Substitutions in a minibinder directed at ribosomal protein eS24

Target, small ribosomal subunit protein eS24 from Thermofilum: MAVSSLRIIQEKVNKLVGRRELLVEIHHQGSGTPSRRDVAEALRNMLGTGGSAIVVRKLVTRYGQGVSEALIHIYDSDVKMKMFEPKHILRRNGLIQEQEAKKQEG

Starting design, a 75-residue minibinder: DEEEAEEAIAEMEAEIRALLQAEDLSGDELRDRMIEIDEKYDDAIYENPDKFADRLGDVFNALMEYIMEKMKAEQ

The predicted pose of the binder on its target:
Amino acid sequence: MAVSSLRIIQEKVNKLVGRRELLVEIHHQGSGTPSRRDVAEALRNMLGTGGSAIVVRKLVTRYGQGVSEALIHIYDSDVKMKMFEPKHILRRNGLIQEQEAKKQEG
Amino acid sequence: DEEEAEEAIAEMEAEIRALLQAEDLSGDELRDRMIEIDEKYDDAIYENPDKFADRLGDVFNALMEYIMEKMKAEQ
């Protein structure tokens, strides 16, 4: 996998929804920009939460290559994840199929 | 502070209960409204996460169930 290490920069907790919001720094020196799936997998390994509902909202590689930042949402259930996340974000994370996205307004 | 948190909780509860009474909105419209409410009170929730969850958890869960029932009926 392309991710060498992850560091959590900031965390906010919405206990009403059951959502953690993380800003993470990702090191992937010697590799290209990691995929959202690579980031989610690395975060699962770091947190020890196999099968957690992880959504990478934003993934941006910083100048100088080898370092990226990601905005990540973690839900305590798949139902909540699919309810709160826009369909196009779920699709980009490989969490829904293309035909489910057609119910989405624009 | 405490008074501002109580005002935000009361306002948020009123908005959630209004959606529970809305029979003319689709499941998708209700969900969009719920997401807007979540975003509107985001800072207040982060400042008092336990209080919001304790006070509004049941009514918020009821809203999510209502939305799911609406979406199922529309399928």
């Amino acid at each position: 996998m392309a991710v060498s290490s992850l560091r959590i920069i900031q965390e906010k907790v919405n206990k009403l929804v059951g959502r953690r919001e993380l800003l993470v720094e990702i090191h992937h020196q010697g590799s290209g920009t990691p995929s959202r799936r690579d980031v989610a997998e690395a975060l699962r390994n770091m947190l020890g939460t196999g099968g957690s509902a992880i959504v990478v909202r934003k993934l941006v590689t910083r100048y100088g290559q080898g370092v990226s930042e990601a905005l990540i949402h973690i839900y305590d259930s798949d139902v909540k994840m699919k309810m709160f996340e826009p369909k196009h974000i779920l699709r980009r994370n490989g969490l829904i199929q293309e035909q489910e996205a057609k119910k989405q307004e624009g | 502070d405490e008074e501002e948190a109580e005002e935000a909780i009361a306002e948020m509860e009123a908005e959630i209960r209004a959606l529970l009474q809305a029979e003319d909105l689709s499941g998708d419209e209700l969900r969009d409204r719920m997401i807007e409410i979540d975003e509107k009170y985001d800072d207040a929730i982060y400042e008092n996460p336990d209080k919001f969850a304790d006070r509004l958890g049941d009514v918020f869960n009821a809203l999510m169930e209502y939305i799911m029932e609406k979406m199922k009926a529309e399928q």

The site on the target spans two segments. In one, a loop bearing K15, L16 and V17 lies between strands that present K12, V13, N14, R19 and E21. In the other, helical K82, M83 and F84 lead into E85, P86 and K87. The binder faces them mainly with helices 2 and 3. All structures and binding effects described here are computed, and none has been measured. Each round makes substitutions in the reference, the best design so far, and is judged against it.

(1) F60L is expected to improve binding. On binder helix 3, F60 lies against target L16, V17 and F84; leucine keeps L16 and F84 but gives up V17. Elsewhere, binder R31 gains hydrogen bonds to the backbone of target K82 and M83, and binder D28 forms a salt bridge with target K87, although binder D38 loses its hydrogen bond to target N14. The smaller side chain may let helix 2 seat more favorably. F60L is carried forward.

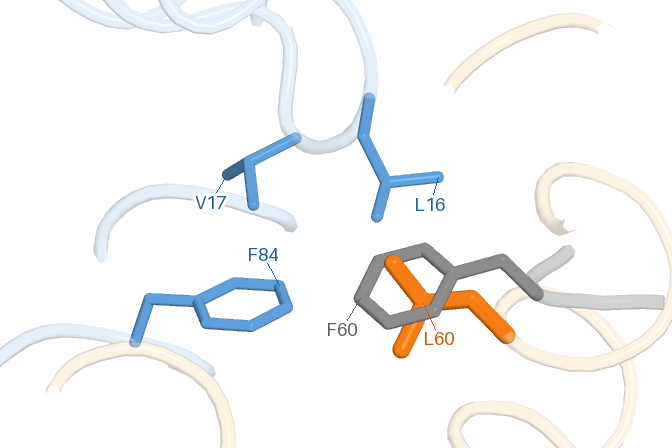
F60L with target L16, V17 and F84; in close-ups the old side chain is gray, the new one orange and target residues blue. Each close-up shows one of several predicted models, with close polar atoms joined by dashes; the text goes by what most predictions agree on, which may be fewer bonds.

(2) Introduced into the reference, F52I produces a large predicted loss in binding. Binder F52, on helix 3, only grazes target L16. Isoleucine makes fuller contact, but binder M12 and L56 both lose L16, and binder D42 loses its salt bridge to target R19. The aromatic ring may support the arrangement of the side chains around it.

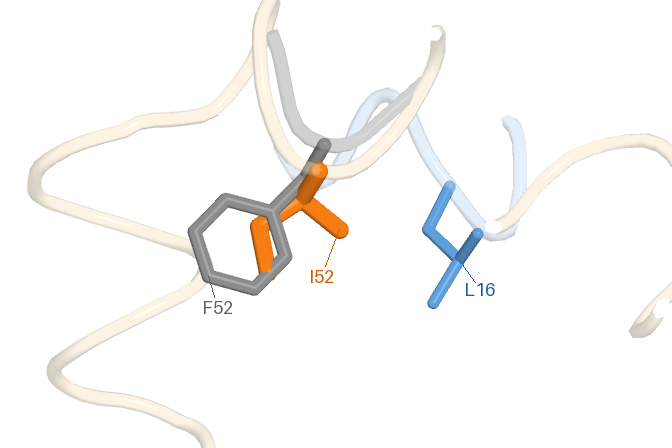
F52I beside target L16.

(3) Predicted affinity for the R31H + V59D variant goes down. From binder helix 2, R31 hydrogen-bonds to the backbone of target K82, M83 and E85, whereas the shorter histidine reaches only M83. Position 59, on helix 3, has no stable target contact as either residue. The lost bonds are a plausible cause, but aspartate is a poor helix former and could also contribute.

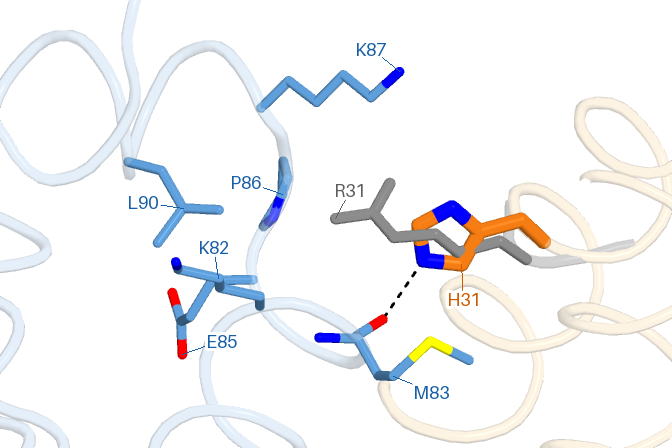
R31H with target K82, M83, E85 and their neighbors.

(4) Should L56E be made, modelled recognition of the target deteriorates sharply. Glutamate on binder helix 3 still touches target L16, as leucine does, but the pose moves. Binder Y46 loses its packing against target V13 and N14 and its hydrogen bond to E21. Stripping water from a charge beside a nonpolar side chain is probably costly.

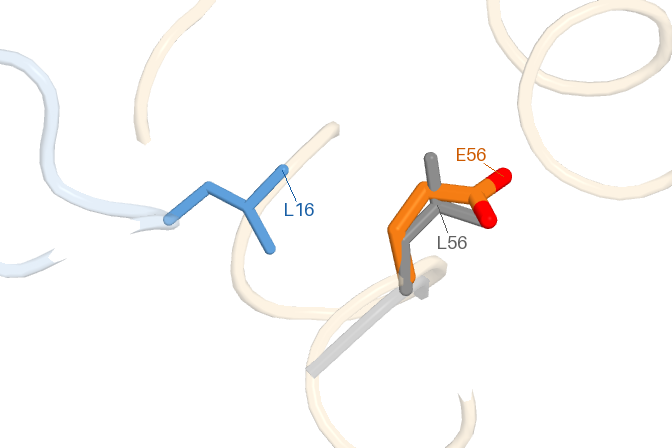
L56E beside target L16.

(5) If I45Y is introduced, the computed verdict for binding is little change. Tyrosine on binder helix 2 keeps the isoleucine's contacts with target N14 and L16 and adds a hydrogen bond to the K15 backbone. Binder E39 gains a salt bridge to target R57, and binder A53 trades target K15 for L16. However, binder M12 loses L16 and binder P49 loses K15, so gains and losses may cancel. The reference retains I45.

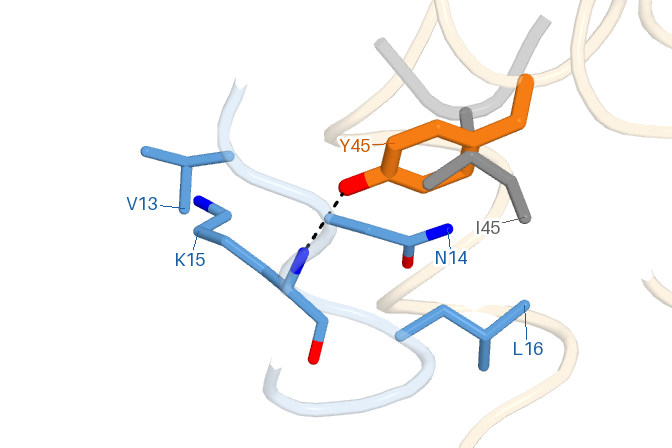
I45Y with target V13, N14, K15 and L16.

(6) D38E is expected to leave binding about as it is. On binder helix 2, D38 forms a salt bridge with target R19 and rests against F84. The longer glutamate preserves both, reaches V17 and hydrogen-bonds to N14, as binder D42 now also does. These extra contacts bring no evident benefit, and the substitution is not kept.

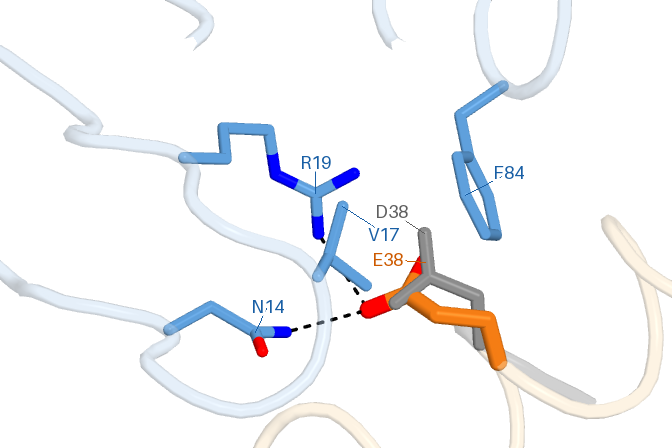
D38E with target N14, V17, R19 and F84.

(7) Introduced into the reference, M64P produces a large loss in predicted binding. Binder M64 covers target M83 and F84 from helix 3. The variant cannot be placed reliably on the target, so its contacts are unknown. Proline lacks the amide hydrogen needed within a helix and probably distorts this one, besides removing a long nonpolar side chain.

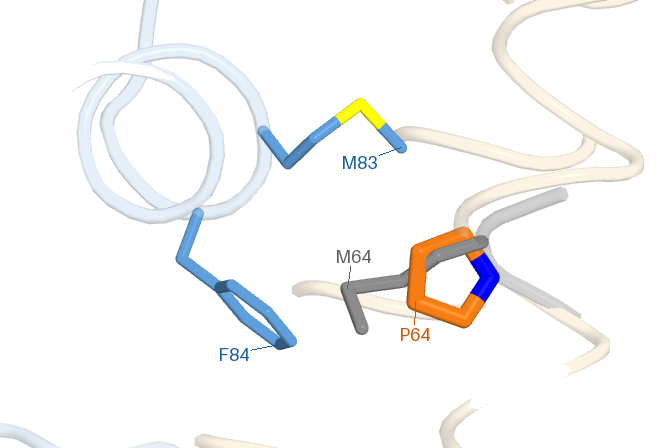
M64P laid onto the reference pose, with target M83 and F84.

(8) Predicted affinity for the D38W + L56I variant falls steeply. In the reference, binder D38 meets target R19 and F84, and binder L56 meets target L16; the variant has no dependable bound model. Tryptophan may be too bulky for its position, and β-branched isoleucine may fit helix 3 less well than leucine. The two effects cannot be separated.

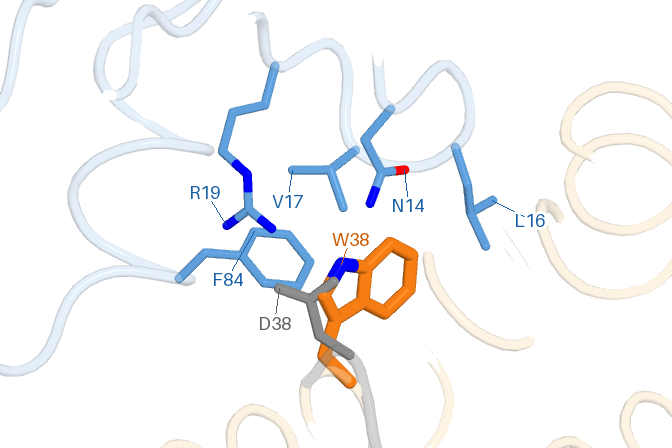
D38W with target N14, L16, V17, R19 and F84.

(9) Should L56K be made, recognition of the target is predicted to deteriorate severely. Lysine replaces a binder leucine that lies against target L16, and the resulting pose is too uncertain to interpret. Since glutamate also fares badly here, the position appears to need nonpolar packing and to reject charge of either sign.

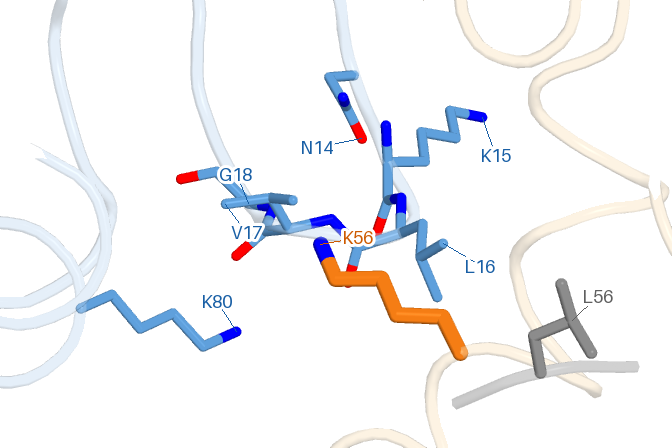
L56K laid onto the reference pose, with target K15, L16, V17 and nearby residues.

(10) If M64R is introduced, the computed verdict for binding is impairment. Arginine still lies against target M83 and F84. Binder D38 regains its hydrogen bond to target N14 but leaves F84, and binder Y46 comes away from target V13 and N14. The arginine's aliphatic stem may partly mimic methionine, while its charged tip suits this nonpolar patch poorly.

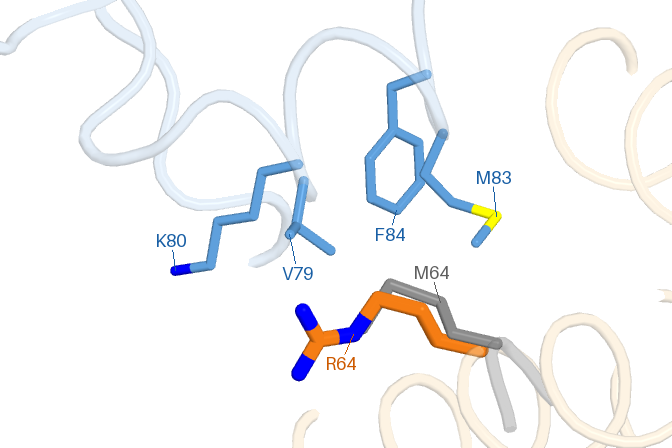
M64R with target V79, K80, M83 and F84.

(11) D42N + D58P is expected to improve binding. On binder helix 2, D42 forms a salt bridge with target R19 but sits near the likewise negative E21. Neutral asparagine avoids that repulsion and hydrogen-bonds to target N14 and R19. Position 58, on binder helix 3, has no persistent target contact before or after. The contacts suggest D42N as the cause, but an effect of proline on helix shape cannot be excluded. Both substitutions join F60L in the reference.

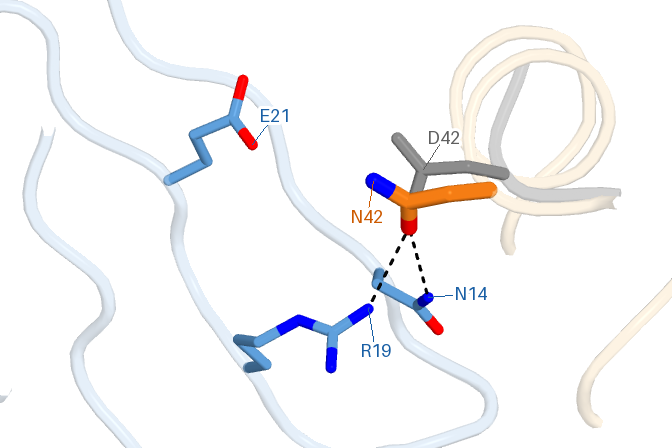
D42N with target N14, R19 and E21.

(12) Introduced into the reference, R31A + L60M produces a predicted loss in binding. Alanine gives up binder R31's packing against target M83 and its hydrogen bonds to the backbone of K82, M83 and E85. Methionine at binder position 60 touches target L16 and F84, as leucine does. R31A is thus the likelier cause, though it is not tested alone.

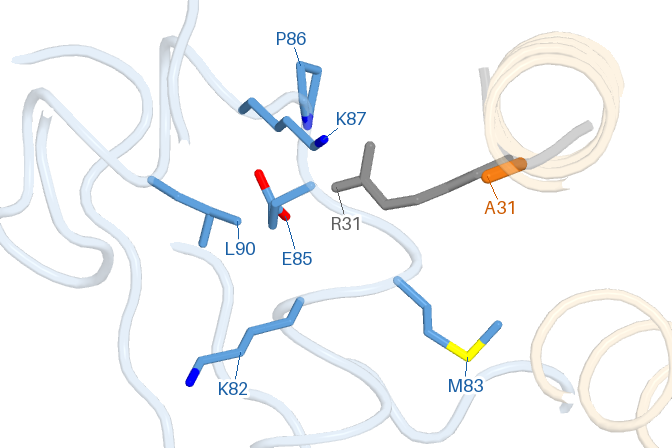
R31A with target K82, M83, E85 and their neighbors.

(13) Predicted affinity for the D38H variant goes down. Histidine keeps target F84, touches V17 and hydrogen-bonds to N14, but the salt bridge to R19 disappears and binder L56 loses target L16. Glutamate makes similar new contacts without penalty, so the rigid ring may be disturbing the packing around the target loop.

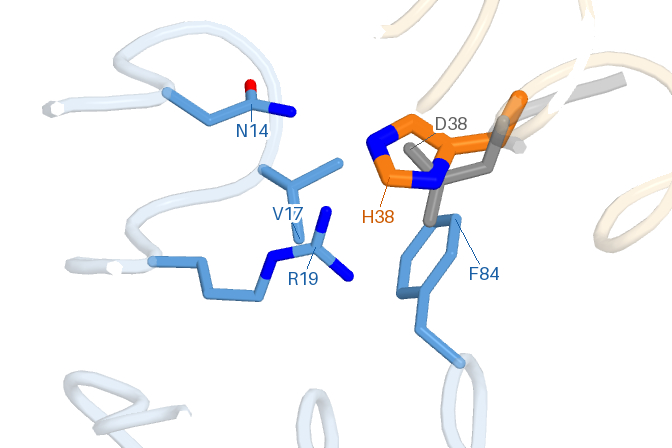
D38H with target N14, V17, R19 and F84.

(14) Should I35Y + I67V be made, modelled recognition deteriorates greatly. On binder helix 2, I35 lies against target F84 and P86; tyrosine keeps P86 and hydrogen-bonds to target R57 but loses F84. On helix 3, valine preserves I67's contact with target M83. Poorer coverage of F84 may outweigh the new bond, although neither substitution is isolated.

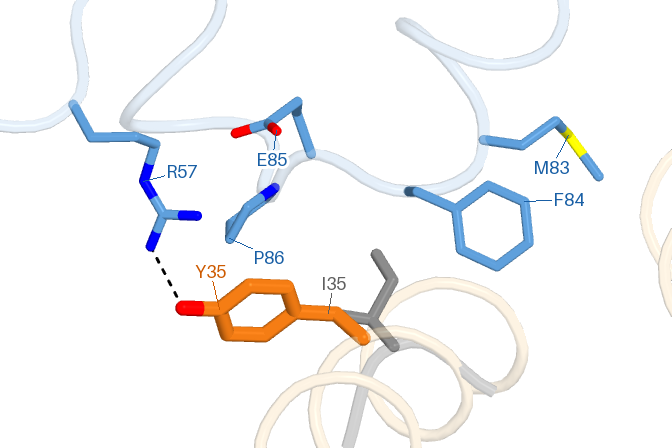
I35Y with target R57, M83, F84, E85 and P86.

(15) If R31Q is introduced, the computed verdict for binding is essentially no change. Glutamine keeps the hydrogen bonds to the backbone of target K82 and M83, while losing the E85 bond and the packing against M83. Binder position 31 therefore seems to need a long hydrogen-bond donor more than a positive charge. The reference retains arginine.

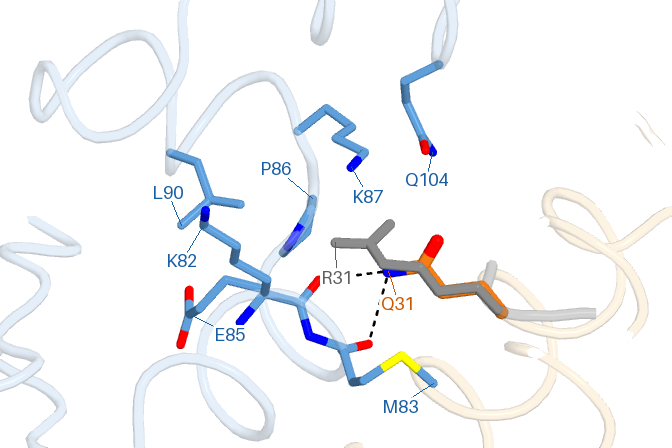
R31Q with target K82, M83, E85 and their neighbors.

(16) D38A is expected to leave binding roughly as it is. Alanine still touches target F84 but cannot pair with R19. That salt bridge thus appears dispensable, and shape or bulk better explains the result with histidine, and possibly tryptophan. The substitution is not kept.

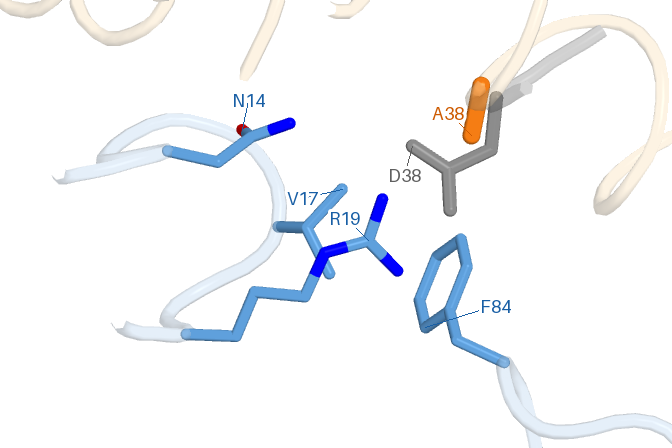
D38A with target N14, V17, R19 and F84.

The best design overall, predicted to bind better than the start, carries F60L + D42N + D58P: DEEEAEEAIAEMEAEIRALLQAEDLSGDELRDRMIEIDEKYNDAIYENPDKFADRLGPVLNALMEYIMEKMKAEQ

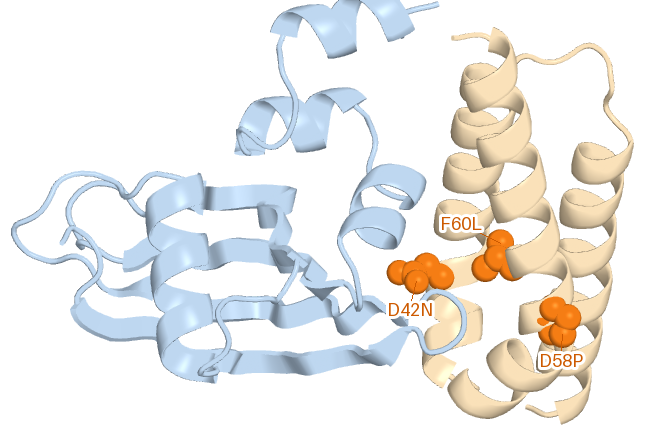
The final complex, with the target pale blue, the binder pale orange and the side chains changed by F60L + D42N + D58P as orange spheres.

The predictions favor a binder that covers target L16, M83 and F84 with nonpolar side chains. Binder M12, I45, L56 and L60 surround L16, while M34, I35, L60, M64, I67 and M68 cover the M83 and F84 patch. Leucine is preferred to phenylalanine at position 60, and phenylalanine to isoleucine at 52, despite its marginal contact.

Around this core, the predictions favor well-placed hydrogen bonds. Binder position 31 suits arginine or glutamine, which reach the backbone of target K82 and M83. Asparagine at 42, tested only together with P58, bonds to target N14 and R19 without repelling E21, and binder Y46 lies along the target strands. Position 38 accepts aspartate, glutamate or alanine.

The modelled results argue against charge at binder positions 56 and 64, proline at 64 and rings at 38. Less certainly, because they come in pairs with other substitutions, alanine or histidine at 31 and tyrosine at 35 are also best avoided.